The target was a bacterial SRPBCC family protein.

Target sequence: MQFSQEITVNLPRERFIELFDDPDNLKLWQQGLLSFEPVSGTPGEPGAVSRLLYKQGKGTMEMLETITRRELPEAFDGTYDAKGVHNICKNEFHDLAGTATRWVAHNTFEFSGFMKIIGLLFGSMFPKQSLRMMNNFKDFAEKHG

Starting binder sequence: GLAELFAQLRAVARKIKERVKALDFDLMFFMQGTGDSEEAQRQAEINARLMARLMEIVAEILATIRNGEEYRAFIRFLRDFRNEP

Here is the predicted structure of the unmutated complex.
Amino acid sequence: MQFSQEITVNLPRERFIELFDDPDNLKLWQQGLLSFEPVSGTPGEPGAVSRLLYKQGKGTMEMLETITRRELPEAFDGTYDAKGVHNICKNEFHDLAGTATRWVAHNTFEFSGFMKIIGLLFGSMFPKQSLRMMNNFKDFAEKHG
Amino acid sequence: GLAELFAQLRAVARKIKERVKALDFDLMFFMQGTGDSEEAQRQAEINARLMARLMEIVAEILATIRNGEEYRAFIRFLRDFRNEP
Repeated sequence: MQFSQEITVNLPRERFIELFDDPDNLKLWQQGLLSFEPVSGTPGEPGAVSRLLYKQGKGTMEMLETITRRELPEAFDGTYDAKGVHNICKNEFHDLAGTATRWVAHNTFEFSGFMKIIGLLFGSMFPKQSLRMMNNFKDFAEKHG
Repeated sequence: GLAELFAQLRAVARKIKERVKALDFDLMFFMQGTGDSEEAQRQAEINARLMARLMEIVAEILATIRNGEEYRAFIRFLRDFRNEP
């Protein structure tokens, strides 16, 4: 499953990246995030692996982030792995006249096991939910900018 | 039979779809809830039970399928549900 989405954040790109690239901000805009823990590699650099833990019902869901490309301020790519899900996310950041940032996210989702059935039943909802997370960052960033 | 199981799956999947739309939640976060209040916890528990029921029905369908024709019918059913408004 592949889709691309974009939003405009009303901050200069340099400030956008300062907020986006700071791991201490993740809990402030990523809904349900409980912890972010570096596992291997140099945090923030290509090859770095980090464990993200999200609240899921009465339990938790673990996701492993692997950074695959860091070319800030223009691009930042990663992969995200949870049980039955592999996501490839490629981010582009475009300067808009020094006053705003156009964030383009390209997503690929690969499902296995039970998650194949979820993807078949509810796949049309994934782009909406991805866009909501981008807008959560927008709301956070414009409030703190 | 499969027809009854498909109807059960459709009913539960529709409830999940309607709740995700009505609550403006991410499907991934459907079971987490939106806070620590008793109401938020109650809603998260309802969502978790719906997802568990969905998983039970899917498992029973897969255990009931006997041939490739029935498997293709199940895949067609899933795609048809996905394309509903």

No experiment stands behind the structures or binding outcomes described here; all are computed predictions.

The I16E/L27I mutant showed reduced predicted binding relative to the starting binder, its parent. Binder Glu16, in helix 1, still lay against target Phe122, while residue 27, in helix 2, left target Phe122 and Phe126 for Met125. Binder Ala13 also lost Phe122. A carboxylate beside an aromatic ring was a plausible liability, although its effect could not be separated from that of L27I.

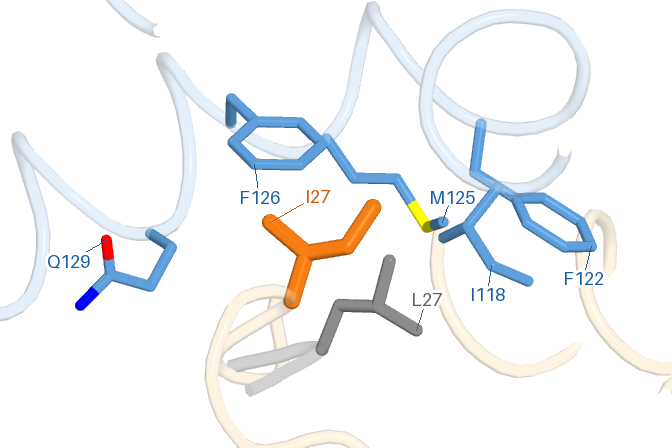
Binder substitution L27I near target Phe122, Met125 and Phe126, with the old side chain in gray, the new one in orange and target residues in blue. Here and below, any dashes link polar atoms that lie close in one sampled model; some don't hold up in repeat predictions, and the text doesn't count them.

L27V/F81Y on the binder left predicted binding about level with the parent. The smaller Val27 still reached target Phe122 and Phe126. In helix 4, Tyr81 kept target Leu121 but lost Phe122, a loss perhaps offset by a new contact between binder Met28 and target Phe126. Neither substitution was kept.

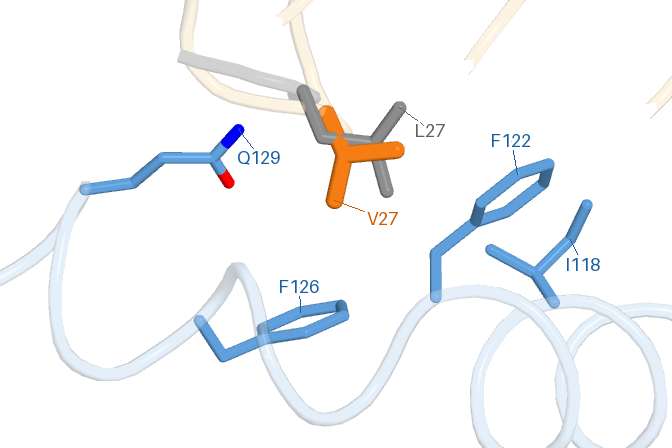
Binder substitution L27V near target Phe122 and Phe126.

With F25P/L78F, modelled binding dropped sharply, and the mutant could not be placed reliably on the target. In the parent, loop residue Phe25 only grazed target Arg132, whereas Leu78 in helix 4 nestled among target Ile117, Leu120 and Leu121. A rigid ring may have crowded that patch, or proline may have distorted the loop.

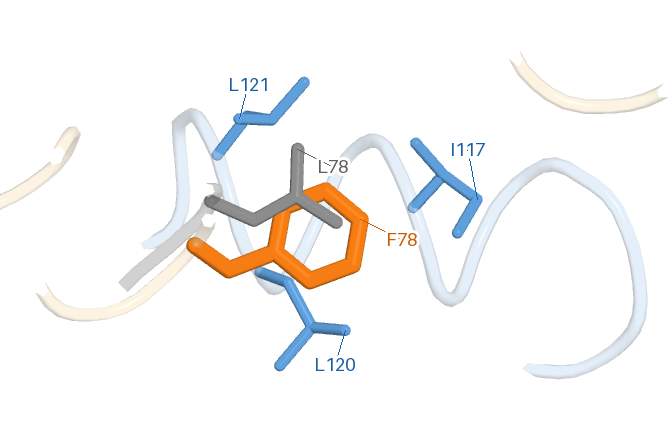
Binder substitution L78F near target Ile117, Leu120 and Leu121.

The Q32L/R82T mutant showed essentially unchanged predicted binding. In helix 2, Leu32 stayed against target Lys55 and Gln56 but could not make glutamine's hydrogen bond to the Lys55 backbone. In helix 4, Arg82 had rested on target Leu120, whereas Thr82 hydrogen-bonded to the target backbone at Leu120, Leu121, Gly123 and Ser124. Gains and losses may have cancelled, and the parent was retained.

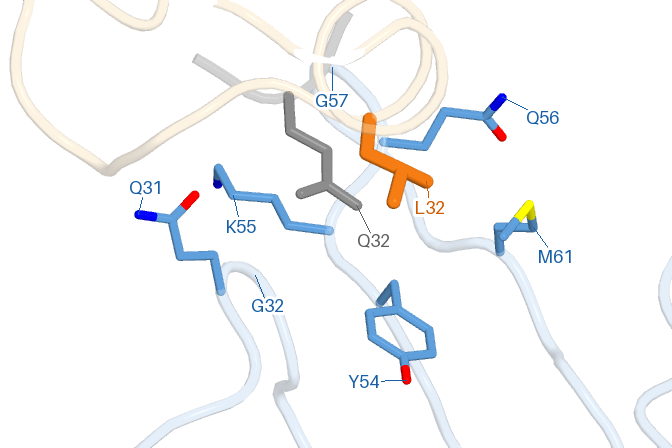
Binder substitution Q32L near target Lys55, Gln56 and Gly57.

L9F/I16V/R82G on the binder lowered predicted binding. In helix 1, Phe9 made fuller contact with target Leu121 and Val16 kept target Phe122, but binder Ala13 and Leu27 both lost that ring. Gly82, lacking a side chain, scarcely reached target Leu120. Poorer coverage of Phe122 and glycine's low helix propensity were both possible causes.

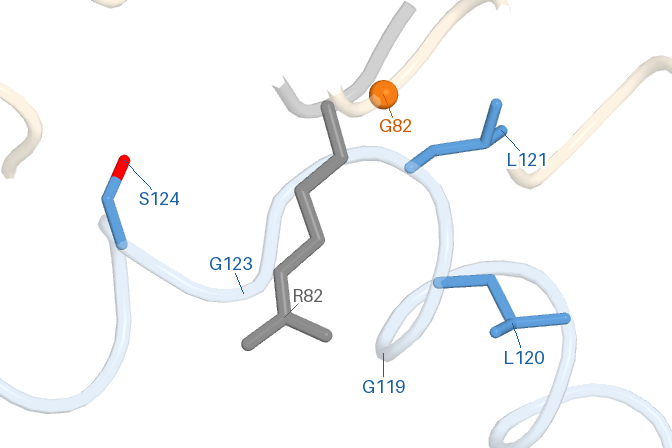
Binder substitution R82G near target Leu120 and Leu121.

With I16W/M51W, modelled binding fell. Binder Trp16 remained on target Phe122, and Trp51 in helix 3 engaged target Ile118, which methionine had only brushed. However, binder Leu27 and Leu54 lost target Phe122 and Leu121, respectively, suggesting that the added bulk displaced existing packing.

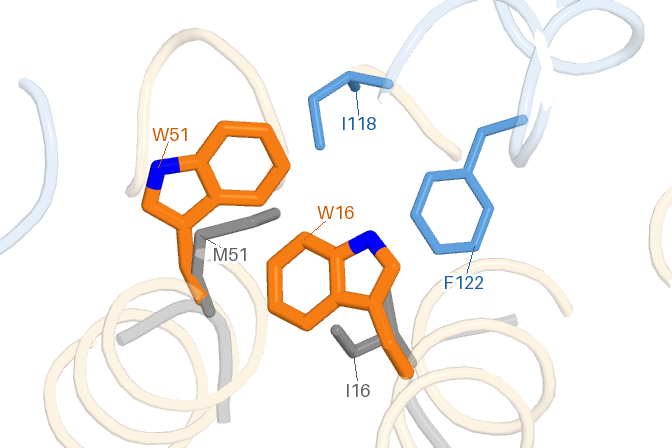
Binder substitutions I16W/M51W near target Ile118 and Phe122.

The A13I/Q32N/L78I mutant showed greatly reduced predicted binding and yielded no dependable model of the complex. In the parent, Ala13 in helix 1 met target Phe122, Gln32 bonded to the target Lys55 backbone, and Leu78 occupied the aliphatic patch. Beta-branched isoleucines might have fitted poorly, and asparagine might have been too short, but there were no reliable contacts to test either idea.

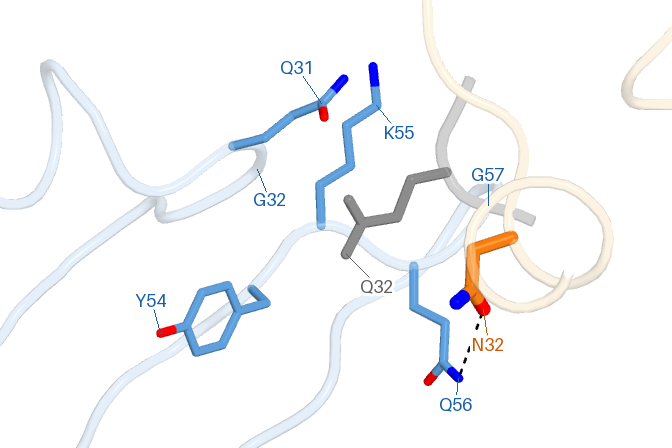
Binder substitution Q32N near target Lys55, Gln56 and Gly57.

A13L/V20A/M51W on the binder brought predicted binding below that of the parent. Leu13 reached target Leu121 as well as Phe122, and Trp51 again met target Ile118. However, shortening Val20 in helix 1 removed its contact with target Met125, and binder Ile16 lost Phe122. The new hydrophobic contacts apparently did not repay these losses.

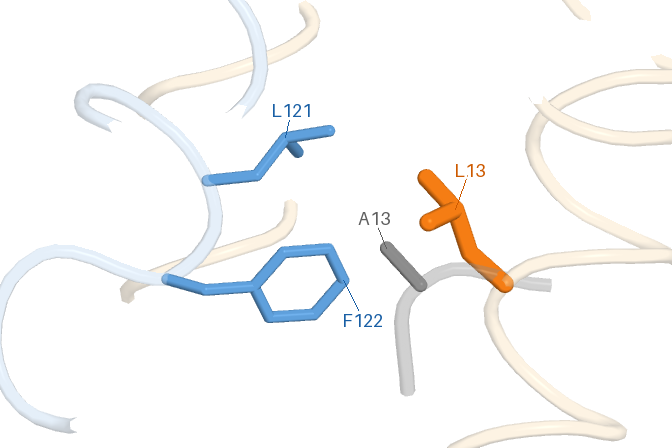
Binder substitution A13L near target Leu121 and Phe122.

With D26H/R82N, modelled binding rose, and this mutant became the parent. Binder loop residue His26 stayed against target Gln129 and added a backbone hydrogen bond to it. Asn82 exchanged arginine's contact with target Leu120 for Leu121, and hydrogen-bonded to the backbone of target Gly123 and Ser124 and to the Ser124 side chain. A short amide suits such exposed polar groups, although neither substitution was tested alone.

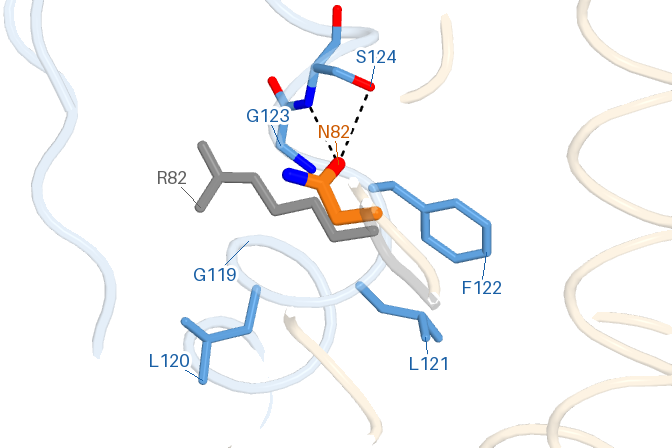
Binder substitution R82N near target Leu121, Gly123 and Ser124.

The H26D/M55R mutant showed improved predicted binding and replaced the parent. The binder shifted on the target, and the restored Asp26 now formed a salt bridge with target Arg132 and hydrogen bonds with target Gln56. In helix 3, Arg55 lay against target Phe114, as methionine had. The new polar contacts may have explained the gain, and His26 was evidently dispensable.

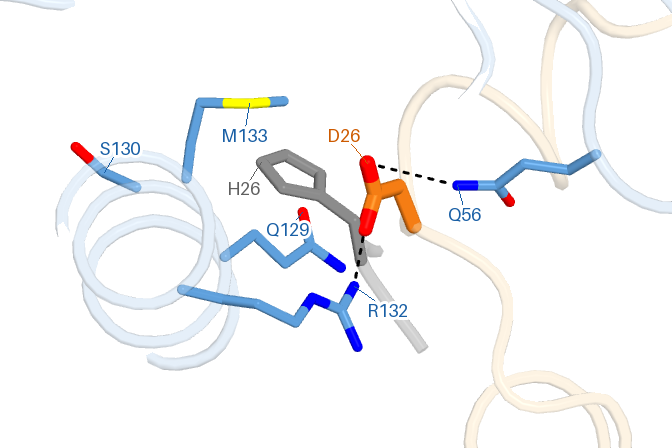
Binder substitution H26D near target Gln56, Gln129 and Arg132.

F25G/F29A/L62E on the binder raised predicted binding, and all three substitutions were carried forward. Phe25 had touched target Gln56, and Phe29 in helix 2 had covered target Lys55, Gln56 and Gly59 through Met61; their small replacements hardly met the target. Glu62 in helix 3 only skimmed target Ile117, where leucine had made no persistent contact. The binder shifted again, its Lys17 gaining target Met125, Asp24 a backbone hydrogen bond to target Arg132, and Asp26 a hydrogen bond to target Gln129. Removing the rings may have allowed better seating, since the new side chains' own contacts did not explain the gain.

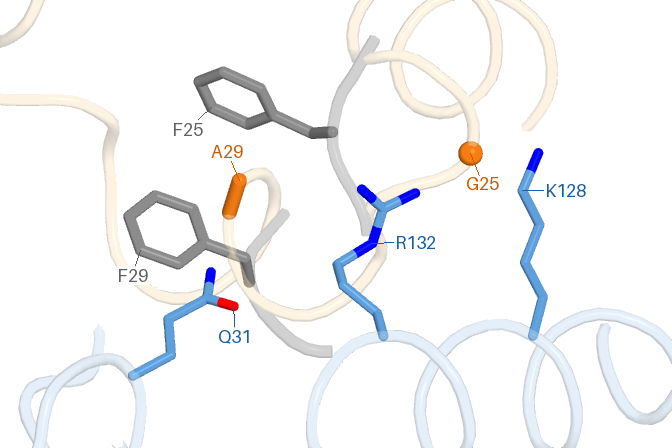
Binder substitutions F25G/F29A near target Gln31, Lys128 and Arg132, with the old binder superimposed on the new pose.

With D24K/G25D/Q32L, modelled binding held roughly steady, and the parent was kept. In the binder loop, Lys24 lost the salt bridge to target Arg132 but retained the backbone hydrogen bond, while Asp25 settled against target Lys128. Leu32 gave up target Gln31 and Lys55 for Tyr54, Gln56 and Met61, preserving its backbone bond to target Gly57. These gains possibly compensated for the lost salt bridge.

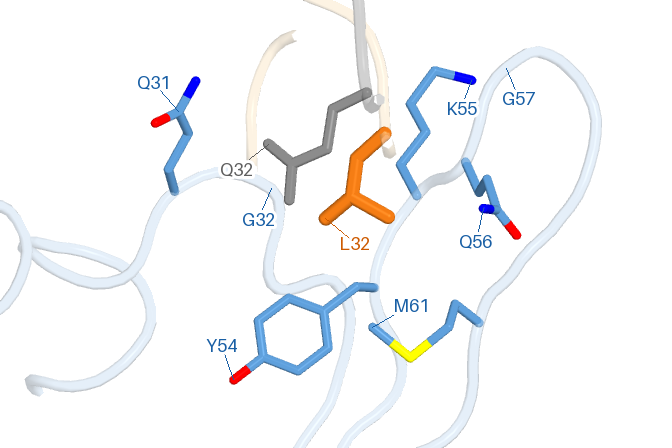
Binder substitution Q32L near target Tyr54, Gln56, Gly57 and Met61.

The K17W/L78W mutant showed much weaker predicted binding. Both tryptophans kept their predecessors' target partners: Met125 for residue 17 in helix 1, and Ile117, Leu120 and Leu121 for residue 78. Yet binder Leu54 lost Leu121, binder Ile75 lost Leu120, and the salt bridge from binder Asp24 to target Arg132 broke. An oversized residue 78 may have pried its neighbors away, although K17W could also have contributed.

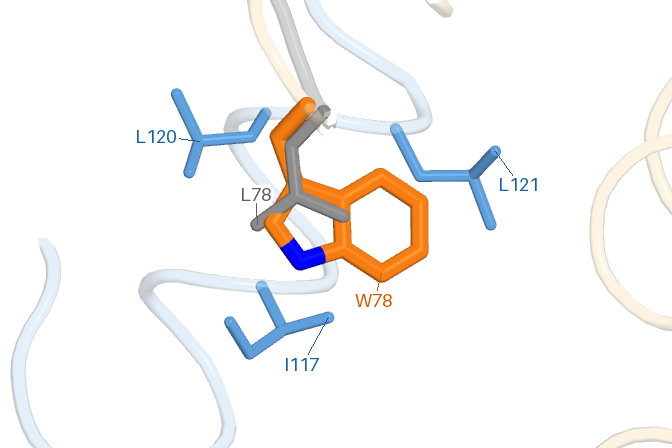
Binder substitution L78W near target Ile117, Leu120 and Leu121.

L54A/R55K on the binder left predicted binding about flat and was not adopted. In helix 3, Ala54 lost target Leu121 and most of its contact with target Phe114. Lys55 still lay along Phe114 but approached the like-charged target Lys83. The contacts did not explain why these changes were tolerated.

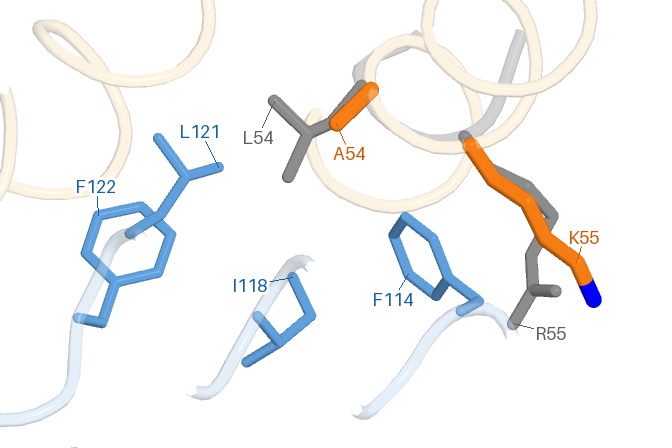
Binder substitutions L54A/R55K near target Phe114 and Leu121.

With I75Y/R79M, modelled binding stayed about the same, and the parent stood. In helix 4, Tyr75 kept target Leu120 and added target Lys116, while residue 79 only brushed Leu120 before and after. Both positions probably lay at the rim of the interface, where side-chain identity mattered less.

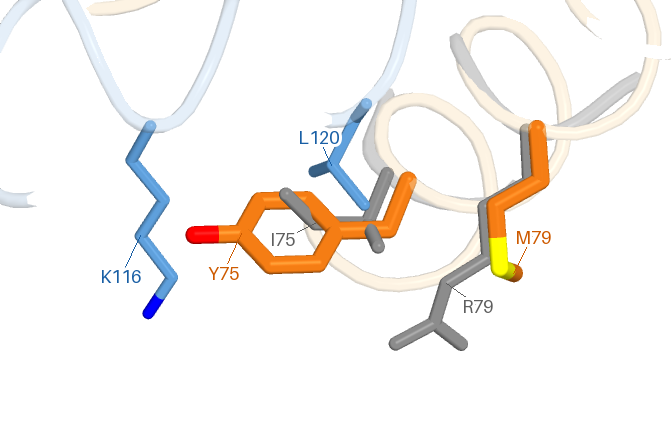
Binder substitutions I75Y/R79M near target Lys116 and Leu120.

The V20A/E62R/Y71P mutant showed severely reduced predicted binding. Binder Ala20 still touched target Met125, and Arg62 gained a hydrogen bond to the backbone of target Gly113. Pro71 lost tyrosine's marginal contact with target Lys116, and binder Asp26 and Leu27 lost their hydrogen bonds to target Gln129. Proline may have disturbed helix 4 and thereby the wider interface, but its effect was not isolated.

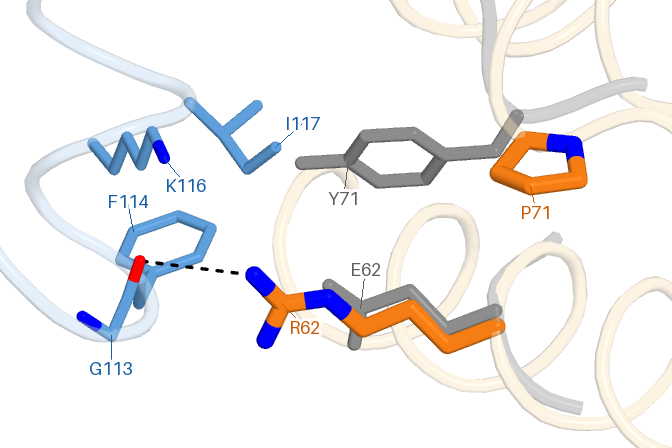
Binder substitutions E62R/Y71P near target Gly113, Lys116 and Ile117.

The best design overall carried F25G/F29A/M55R/L62E/R82N. Its interface was modelled with confidence, and it was predicted to bind far better than the starting binder.

Final binder sequence: GLAELFAQLRAVARKIKERVKALDGDLMAFMQGTGDSEEAQRQAEINARLMARLREIVAEIEATIRNGEEYRAFIRFLRDFNNEP

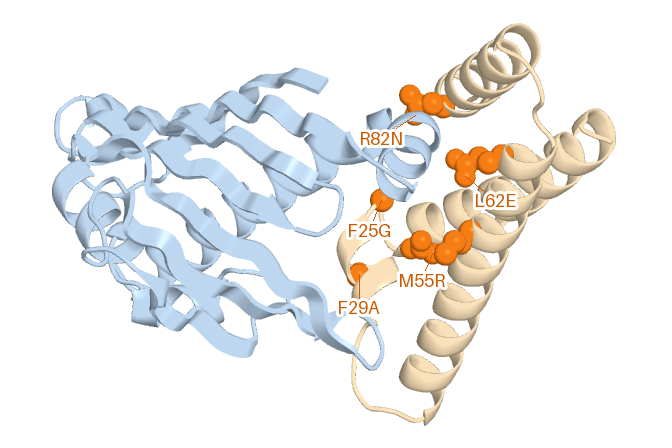
The final complex, with the target in pale blue, the binder in pale orange and side chains that differ from the start as orange spheres.

Taken together, the predictions favored closely fitted hydrophobic cover for the target's helical surface from Phe114 to Met125. Binder Ala13, Ile16 and Phe81 met target Phe122, while binder Lys17, Val20 and Leu27 met target Met125. Binder Met51, Leu54, Arg55 and Val58 surrounded target Phe114, and binder Leu78 sat among target Ile117, Leu120 and Leu121. Around this core, the favored design placed a short hydrogen-bonding side chain, Asn82, beside target Gly123 and Ser124, and acidic residues at 24 and 26 beside target Arg132. It also had backbone bonds from residues 31 and 32 to target Gly57, and small residues at 25 and 29.

Binder positions 24, 32, 54, 55, 75, 79 and 81 each tolerated some change. The predictions disfavored every mutant that replaced Leu78 or Ile16, enlarged Ala13, shortened Val20, or introduced tryptophan or proline. Because substitutions were made in combination, these preferences were trends rather than effects established for single residues.